Reading a Nanobody Interface on a VapC Toxin, One Swap at a Time

The surface covered here is mostly helical, with one strand edge and two short loop stretches alongside. One part is greasy, with leucines, a phenylalanine and a valine set around an asparagine. Another is polar and charged, with arginine, lysine and glutamate near a small serine and alanine. A binder has to satisfy both.

The target is a VapC family toxin from Flavobacteriales, the toxin half of a type II toxin-antitoxin system. The binder is a nanobody. All structures and outcomes below come from computation; nothing has been measured in a laboratory.

Target sequence: MRILIDANIIIYSAHKDKESLRKWLQKQSLSISSINQLEVLGYHKITKEEIVLSKNFFSLCQIISITQTIIEEAIKFRQEKSMSLGDSIVAASAKENNLPIATANIKDFEHI
Starting nanobody: EVQLVESGGGLVQAGGSLRLSCVASGIDISSNIMAWYRQPPGNERDWVATIFGAKTAYADSVKGRFTVSRDNAKNTLYLQMNSLEPEDTATYYCWDLFYNIWGQGTLVTVSS

Residues are numbered sequentially along each chain. In the starting model, the binder's Trp95 and Leu97 lie against the target's Asn56, with Val52 and Leu53 beside them. Thr50 and Tyr37 hydrogen-bond to Asn56, while Trp47 and Ala57 meet Ser59. Phe52 and Lys55 cover the area around Gln26 and Leu60, Ile33 touches Phe57 and Leu60, and Phe98 reaches Ser13, Ala14 and Arg22. Asp28 sits near Glu19, an unfavorable pairing of like charges.

Each candidate below is compared with the incumbent, the best design so far. The starting nanobody is the first incumbent.

1. The first candidate carries Phe52→Asn/Leu97→Tyr. Phe52, in CDR2, lies against the target's Arg22, Leu25, Gln26 and Leu60; Leu97, in CDR3, contacts Leu53 and Asn56. The pair ranks far worse, and the incumbent stays. The model offers no reliable placement for either new residue. Polar asparagine is probably a poor stand-in for a ring set among leucines, though the two swaps cannot be judged separately.

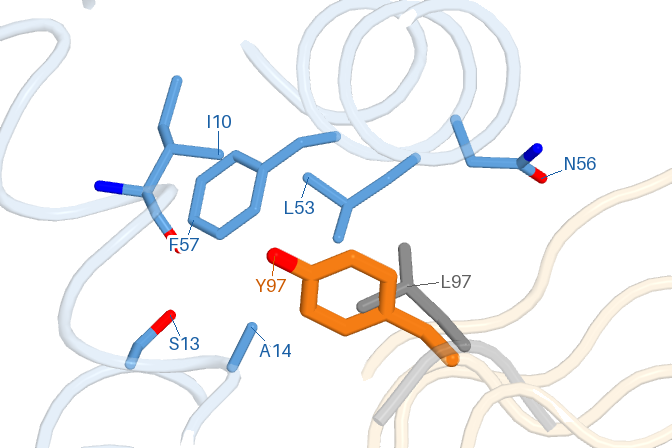
Leu97→Tyr modelled on the earlier pose, with the old side chain gray, the new one orange and target residues including Leu53, Asn56 and Phe57 blue. Dashes in these pictures mark polar contacts in a single prediction; the text goes by what most predictions agree on, which may be fewer bonds.

2. Next comes Ser31→Thr, in CDR1, where the serine touches the target's Lys23. This candidate ranks about level with the incumbent, which is kept. Thr31 still meets Lys23, while Ile33 loses Phe57 and Lys55 loses Leu60. Threonine is only slightly larger than serine and equally able to hydrogen-bond, which may be why so little changes.

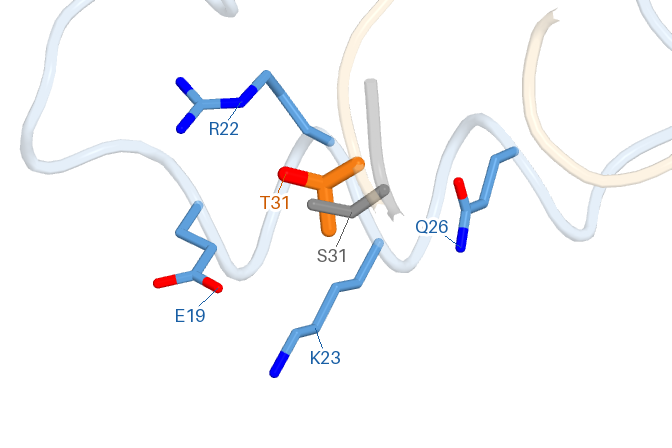
Ser31→Thr beside the target's Glu19, Arg22, Lys23 and Gln26.

3. The third candidate is Lys55→Tyr. In CDR2, Lys55 hydrogen-bonds to the target's backbone at Gln26 and Gln28 and lies against Leu30 and Leu60. The swap ranks far worse, so the incumbent stands. No dependable position emerges for Tyr55. A bulky aromatic ring is a likely misfit where a slim, flexible chain had been.

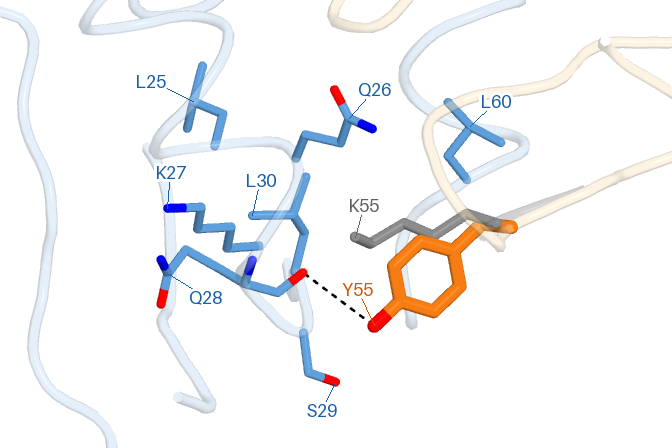
Lys55→Tyr near the target's Gln26, Gln28, Leu30 and Leu60.

4. This candidate combines Gly53→Pro/Phe98→Val. Gly53 only grazes Gln26, whereas Phe98 covers Ser13, Ala14 and Arg22. Together they rank worse, and the incumbent remains. Pro53 now contacts Gln26, but Val98 touches Lys16 and Arg22 and leaves Ser13 and Ala14. Ser31 also loses Lys23, Ile33 loses Leu60, and Asp28 moves away from Glu19. Valine's smaller side chain probably covers less here, though proline may share the blame.

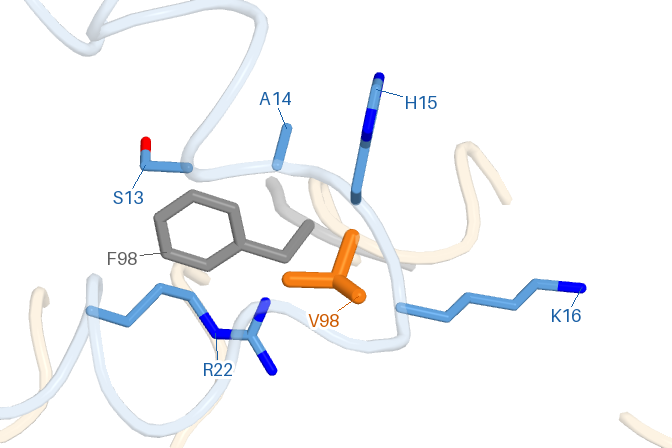
Phe98→Val with the target's Ser13, Ala14, Lys16 and Arg22.

5. Thr50→Tyr/Trp95→Pro changes two residues that meet the target's Asn56. Thr50 hydrogen-bonds to it and also touches Leu60; Trp95 lies against it and Val52. The candidate ranks far worse and is dropped. Neither new residue can be placed with confidence. Proline lacks tryptophan's broad aromatic surface, a plausible part of the loss, but the effect of Tyr50 is not isolated.

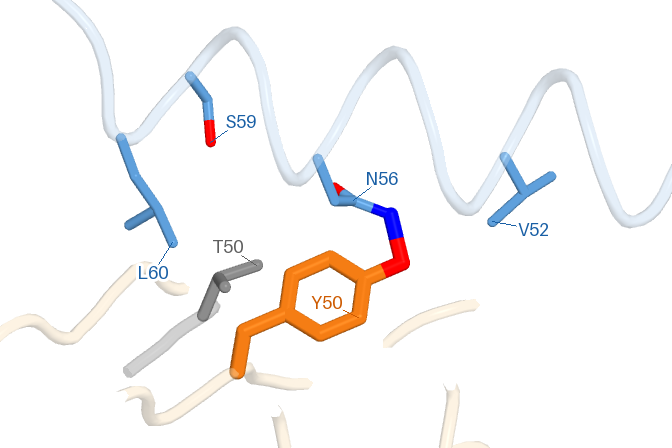
Thr50→Tyr near the target's Val52, Asn56, Ser59 and Leu60.

6. Here the swaps are Asn32→His/Phe98→Asn. Asn32 only grazes Arg22, and Phe98 still covers Ser13, Ala14 and Arg22. This candidate ranks better and becomes the incumbent. Asn98 hydrogen-bonds to the backbone of Ala14 and keeps touching Arg22, while His32 does no more than graze Arg22. Ser31 gains a backbone hydrogen bond to Arg22, Leu97 reaches Ala14, and Asp28 is no longer close to Glu19; Ile33 loses Leu60. A small polar side chain seems to suit this polar patch, although the pair was tested only together.

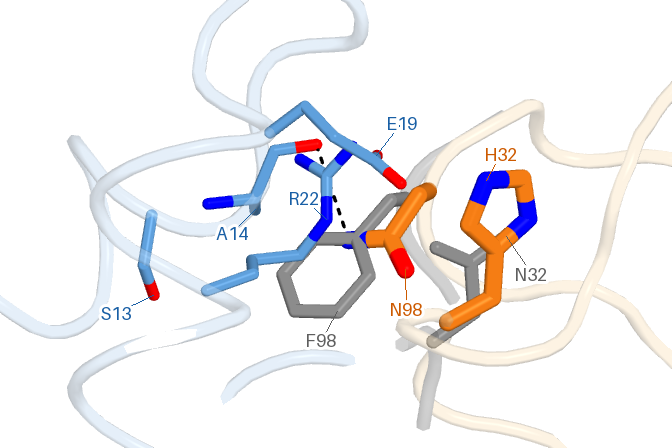
Phe98→Asn and Asn32→His beside the target's Ser13, Ala14, Glu19 and Arg22.

7. Lys55→Gln returns to the lysine that hydrogen-bonds to the backbone of Gln26 and Gln28 and rests on Leu30 and Leu60. Alone, this swap ranks worse, and the incumbent holds. Gln55 keeps the hydrogen bond to Gln28's backbone but loses the one to Gln26 and both leucine contacts. The lost leucine contacts are a likely cause.

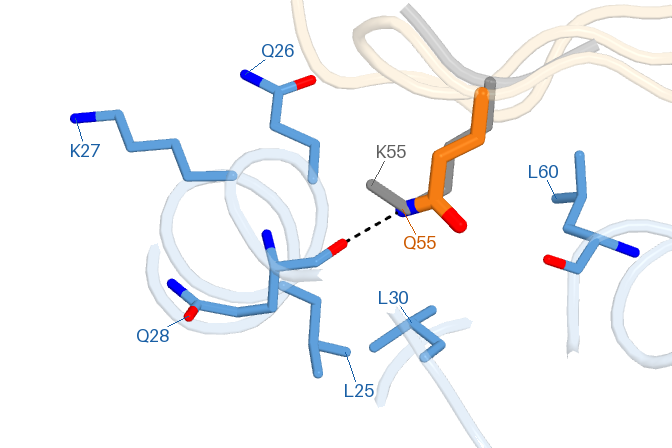
Lys55→Gln with the target's Gln26, Gln28, Leu30 and Leu60.

8. The next pair is Gly53→Ala/Leu97→Arg. Gly53 grazes Gln26; Leu97 now touches Ala14, Leu53 and Asn56. The candidate ranks far worse and is set aside. Ala53 gains contact with Gln26. Arg97 hydrogen-bonds to Leu53's backbone and touches Leu53 and Phe57, but gives up Ala14 and Asn56. Elsewhere Trp95 meets Leu53 and Asn100 hydrogen-bonds to Glu49, while Ser31 loses its hydrogen bond to Glu19. A charged side chain in a largely greasy spot is the likelier problem, though not a proven one.

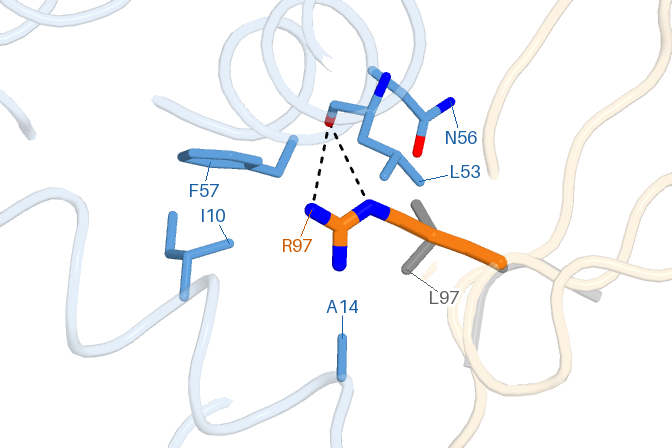
Leu97→Arg among the target's Ala14, Leu53, Asn56 and Phe57.

9. Phe52→Gly removes the whole ring that lies against Arg22, Leu25, Gln26 and Leu60. The result ranks about even, and the incumbent is retained. Gly52 merely grazes Leu60, and the binder shifts on the target. Ile33 picks up Gln26, including a backbone hydrogen bond, and Leu60; Ser31 loses its contacts with Glu19, Arg22 and Lys23. The new Ile33 contacts may offset what the ring gave up.

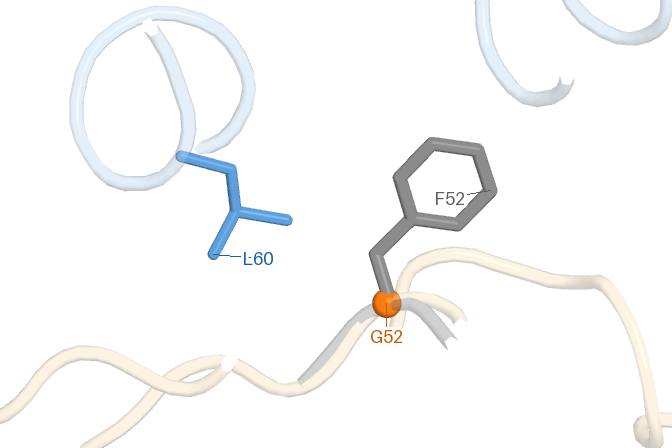
Phe52→Gly near the target's Leu60, with the old binder laid onto the new pose.

10. Ala35→Tyr/Asn98→Gly follows. Ala35 scarcely contacts Asn56, while Asn98 hydrogen-bonds to Ala14's backbone and touches Arg22. The pair ranks far worse, leaving the incumbent in place. Tyr35 lies against Asn56, and Gly98 only skims Ala14 and Lys16. Trp47 trades Ser59 for Asn56, and hydrogen bonds from Thr50 to Asn56 and from Ser31 to Glu19 disappear. Glycine has no side chain to replace asparagine's hydrogen bond, one probable cost; Tyr35's share is unknown.

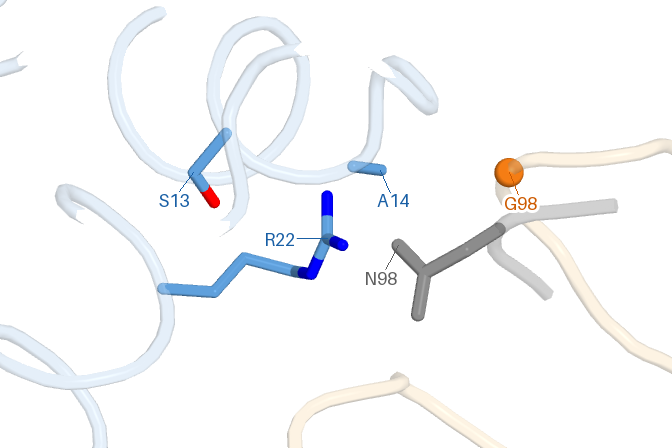
Asn98→Gly beside the target's Ser13, Ala14 and Arg22.

11. This candidate has Ile33→Leu/Phe52→Arg. Ile33 touches Phe57, and Phe52 again covers Arg22, Leu25, Gln26 and Leu60. It ranks far worse, and the incumbent is unchanged. The model cannot settle either residue. Arg52 would bring positive charge toward the target's own Arg22, a likely penalty, but Leu33 cannot be cleared.

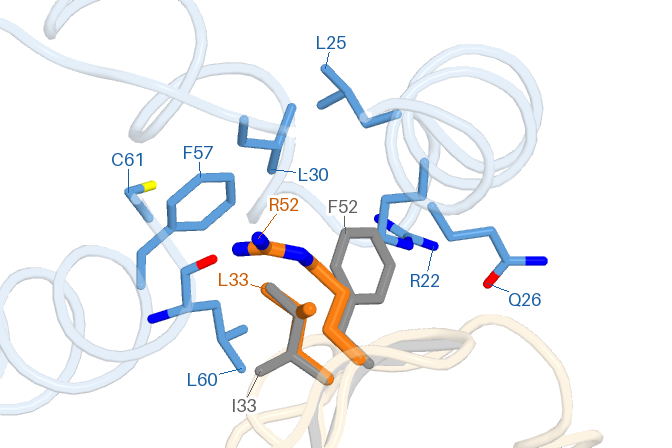
Phe52→Arg and Ile33→Leu modelled on the earlier pose, near the target's Arg22, Gln26, Phe57 and Leu60.

12. Phe52→Ser tests the same ring, with its contacts to Arg22, Leu25, Gln26 and Leu60, in a single swap. It ranks far worse and is not carried forward. Ser52 has no trustworthy placement. Losing the ring cannot be the whole story, since Gly52 lost it too and stayed level; the contacts do not explain the difference.

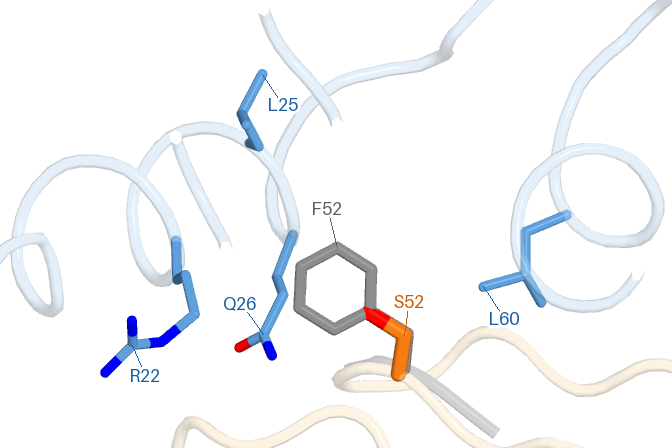
Phe52→Ser with the target's Arg22, Leu25, Gln26 and Leu60.

13. Ser30→Val/Phe52→Asn pairs a CDR1 serine that just brushes Gln26 with the phenylalanine on Arg22, Leu25, Gln26 and Leu60. The candidate ranks far worse, and the incumbent continues. Both new residues lack a credible position. As in the first candidate, a polar asparagine probably sits poorly near the leucines, with Val30's effect unresolved.

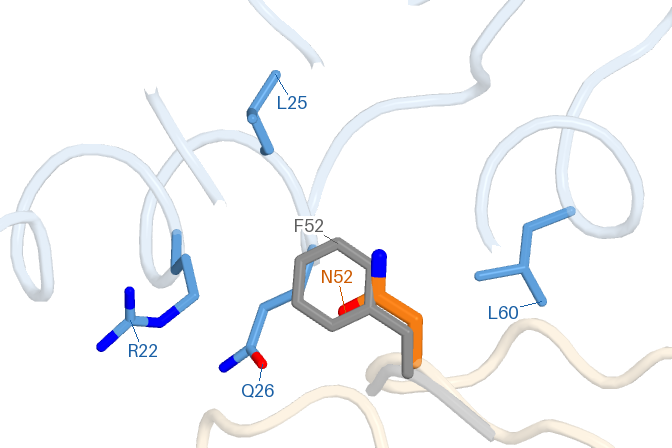
Phe52→Asn modelled on the earlier pose, by the target's Arg22, Leu25, Gln26 and Leu60.

14. In Lys55→Arg/Asn98→Phe, the lysine holds the backbone of Gln26 and Gln28 and touches Leu30 and Leu60; Asn98 bonds to Ala14's backbone and meets Arg22. Together the swaps rank far worse, so neither is kept. Arg55 only skims Gln28, Ser29 and Leu60. Phe98 regains Ser13, Ala14 and Arg22, but Asp28 is again close to Glu19. His32 gains a hydrogen bond to Arg22, while Ser31 loses its backbone one, Phe52 loses Arg22 and Leu97 loses Ala14. The lost hydrogen bonds at both positions probably matter.

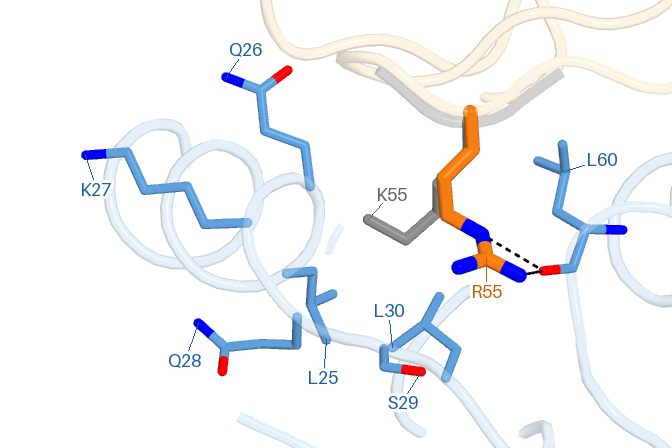
Lys55→Arg near the target's Gln26, Gln28, Ser29, Leu30 and Leu60.

15. Ser31→Gln/Phe52→His comes next. Ser31 hydrogen-bonds to Glu19, makes a backbone hydrogen bond to Arg22 and touches Lys23; Phe52 keeps its usual four neighbors, Arg22, Leu25, Gln26 and Leu60. The pair ranks far worse, and the incumbent survives. Neither residue is placed reliably. Histidine is aromatic but more polar than phenylalanine, a possible mismatch with the leucines; Gln31 may also contribute.

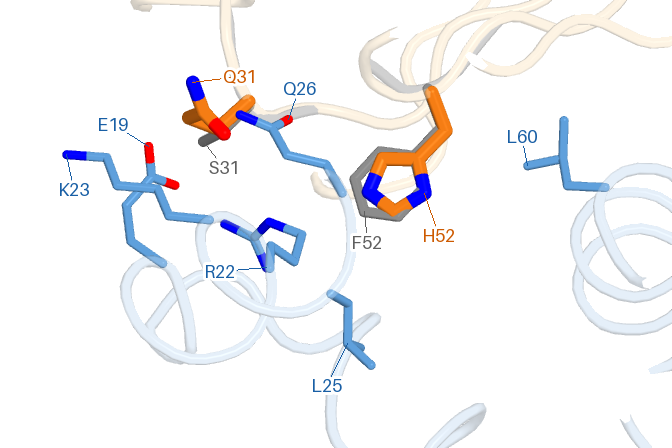
Phe52→His and Ser31→Gln modelled on the earlier pose, near the target's Glu19, Arg22, Lys23 and Leu60.

16. Ala57→Gly trims a CDR2 alanine that lies against Ser59. This single swap ranks better and becomes the incumbent. Gly57 only grazes Ser59 and Leu60, so the contacts show no gain and do not explain the improvement.

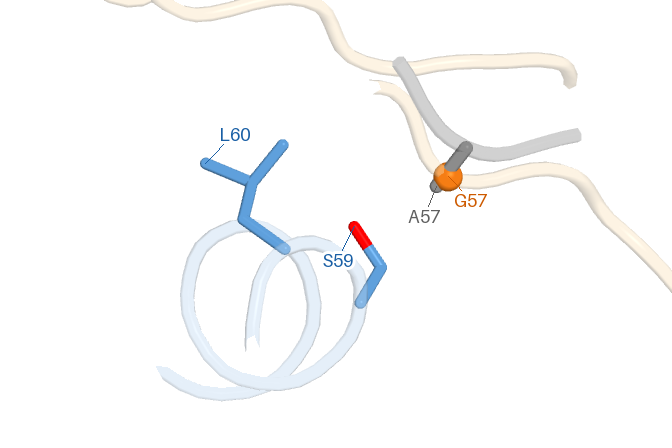
Ala57→Gly by the target's Ser59 and Leu60.

17. Phe52→Leu/Lys55→Asn changes both main CDR2 contacts: the ring on Arg22, Leu25, Gln26 and Leu60, and the lysine bonded to the backbone of Gln26 and Gln28 and resting on Leu30 and Leu60. The candidate ranks better and takes over as the incumbent. Leu52 keeps Gln26 and Leu60. Asn55 keeps the hydrogen bond to Gln28's backbone and both leucine contacts. Trp95 also reaches Leu53, and Asn98 gains a hydrogen bond to Arg22. Leucine's greasy side chain likely suits Leu60, but the pair shares the credit.

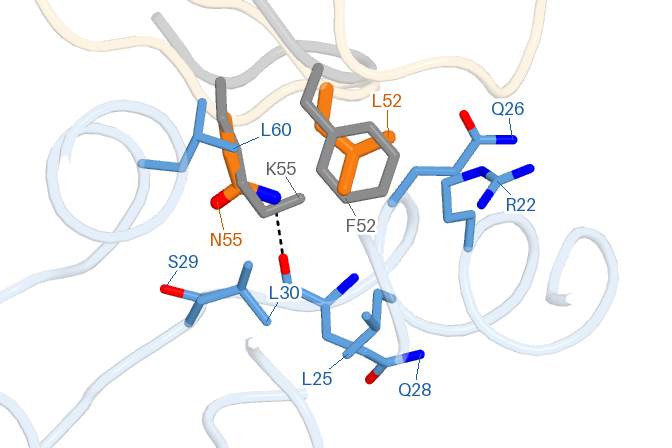
Lys55→Asn and Phe52→Leu with the target's Gln26, Gln28, Leu30 and Leu60.

That last incumbent is the overall best. It carries Asn32→His, Phe52→Leu, Lys55→Asn, Ala57→Gly and Phe98→Asn, and it ranks far better than the starting nanobody, with a confidently modelled interface.

Final nanobody: EVQLVESGGGLVQAGGSLRLSCVASGIDISSHIMAWYRQPPGNERDWVATILGANTGYADSVKGRFTVSRDNAKNTLYLQMNSLEPEDTATYYCWDLNYNIWGQGTLVTVSS

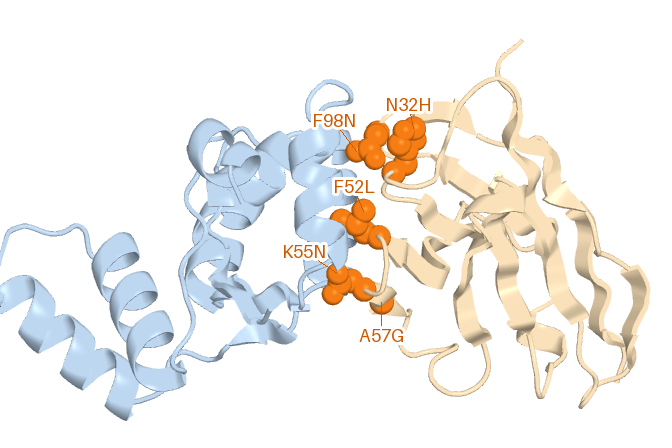
The whole final complex, target pale blue and nanobody pale orange, with the side chains that differ from the start shown as orange spheres.

What does this target want from a binder? The predictions favor a greasy and aromatic core: Trp95 and Leu97 against Val52, Leu53 and Asn56, with Ile33 at Phe57. Around it, Tyr37, Trp47 and Thr50 hydrogen-bond to Asn56. Every candidate that altered position 33, 50, 95 or 97 ranked far worse, always alongside a second swap, so keeping these residues is prudent rather than proven.

At position 52, leucine is favored, though its gain came with Asn55. Glycine held level, while serine alone, and asparagine, arginine and histidine in pairs, ranked far worse; polar or charged side chains are best avoided. Position 55 appears to want a side chain that hydrogen-bonds to Gln28's backbone while still touching Leu30 and Leu60. Asparagine does both in the final model; glutamine loses the leucines, and tyrosine fares far worse.

At position 98, beside Ala14 and Arg22, the predictions lean toward a small side chain that can hydrogen-bond. Asparagine fits, whereas valine, glycine and a return to phenylalanine each appeared in candidates that ranked worse or far worse, all with partners. Position 31 tolerates serine or threonine near Lys23. Glycine at 57 is favored on its own evidence, for reasons the contacts do not reveal.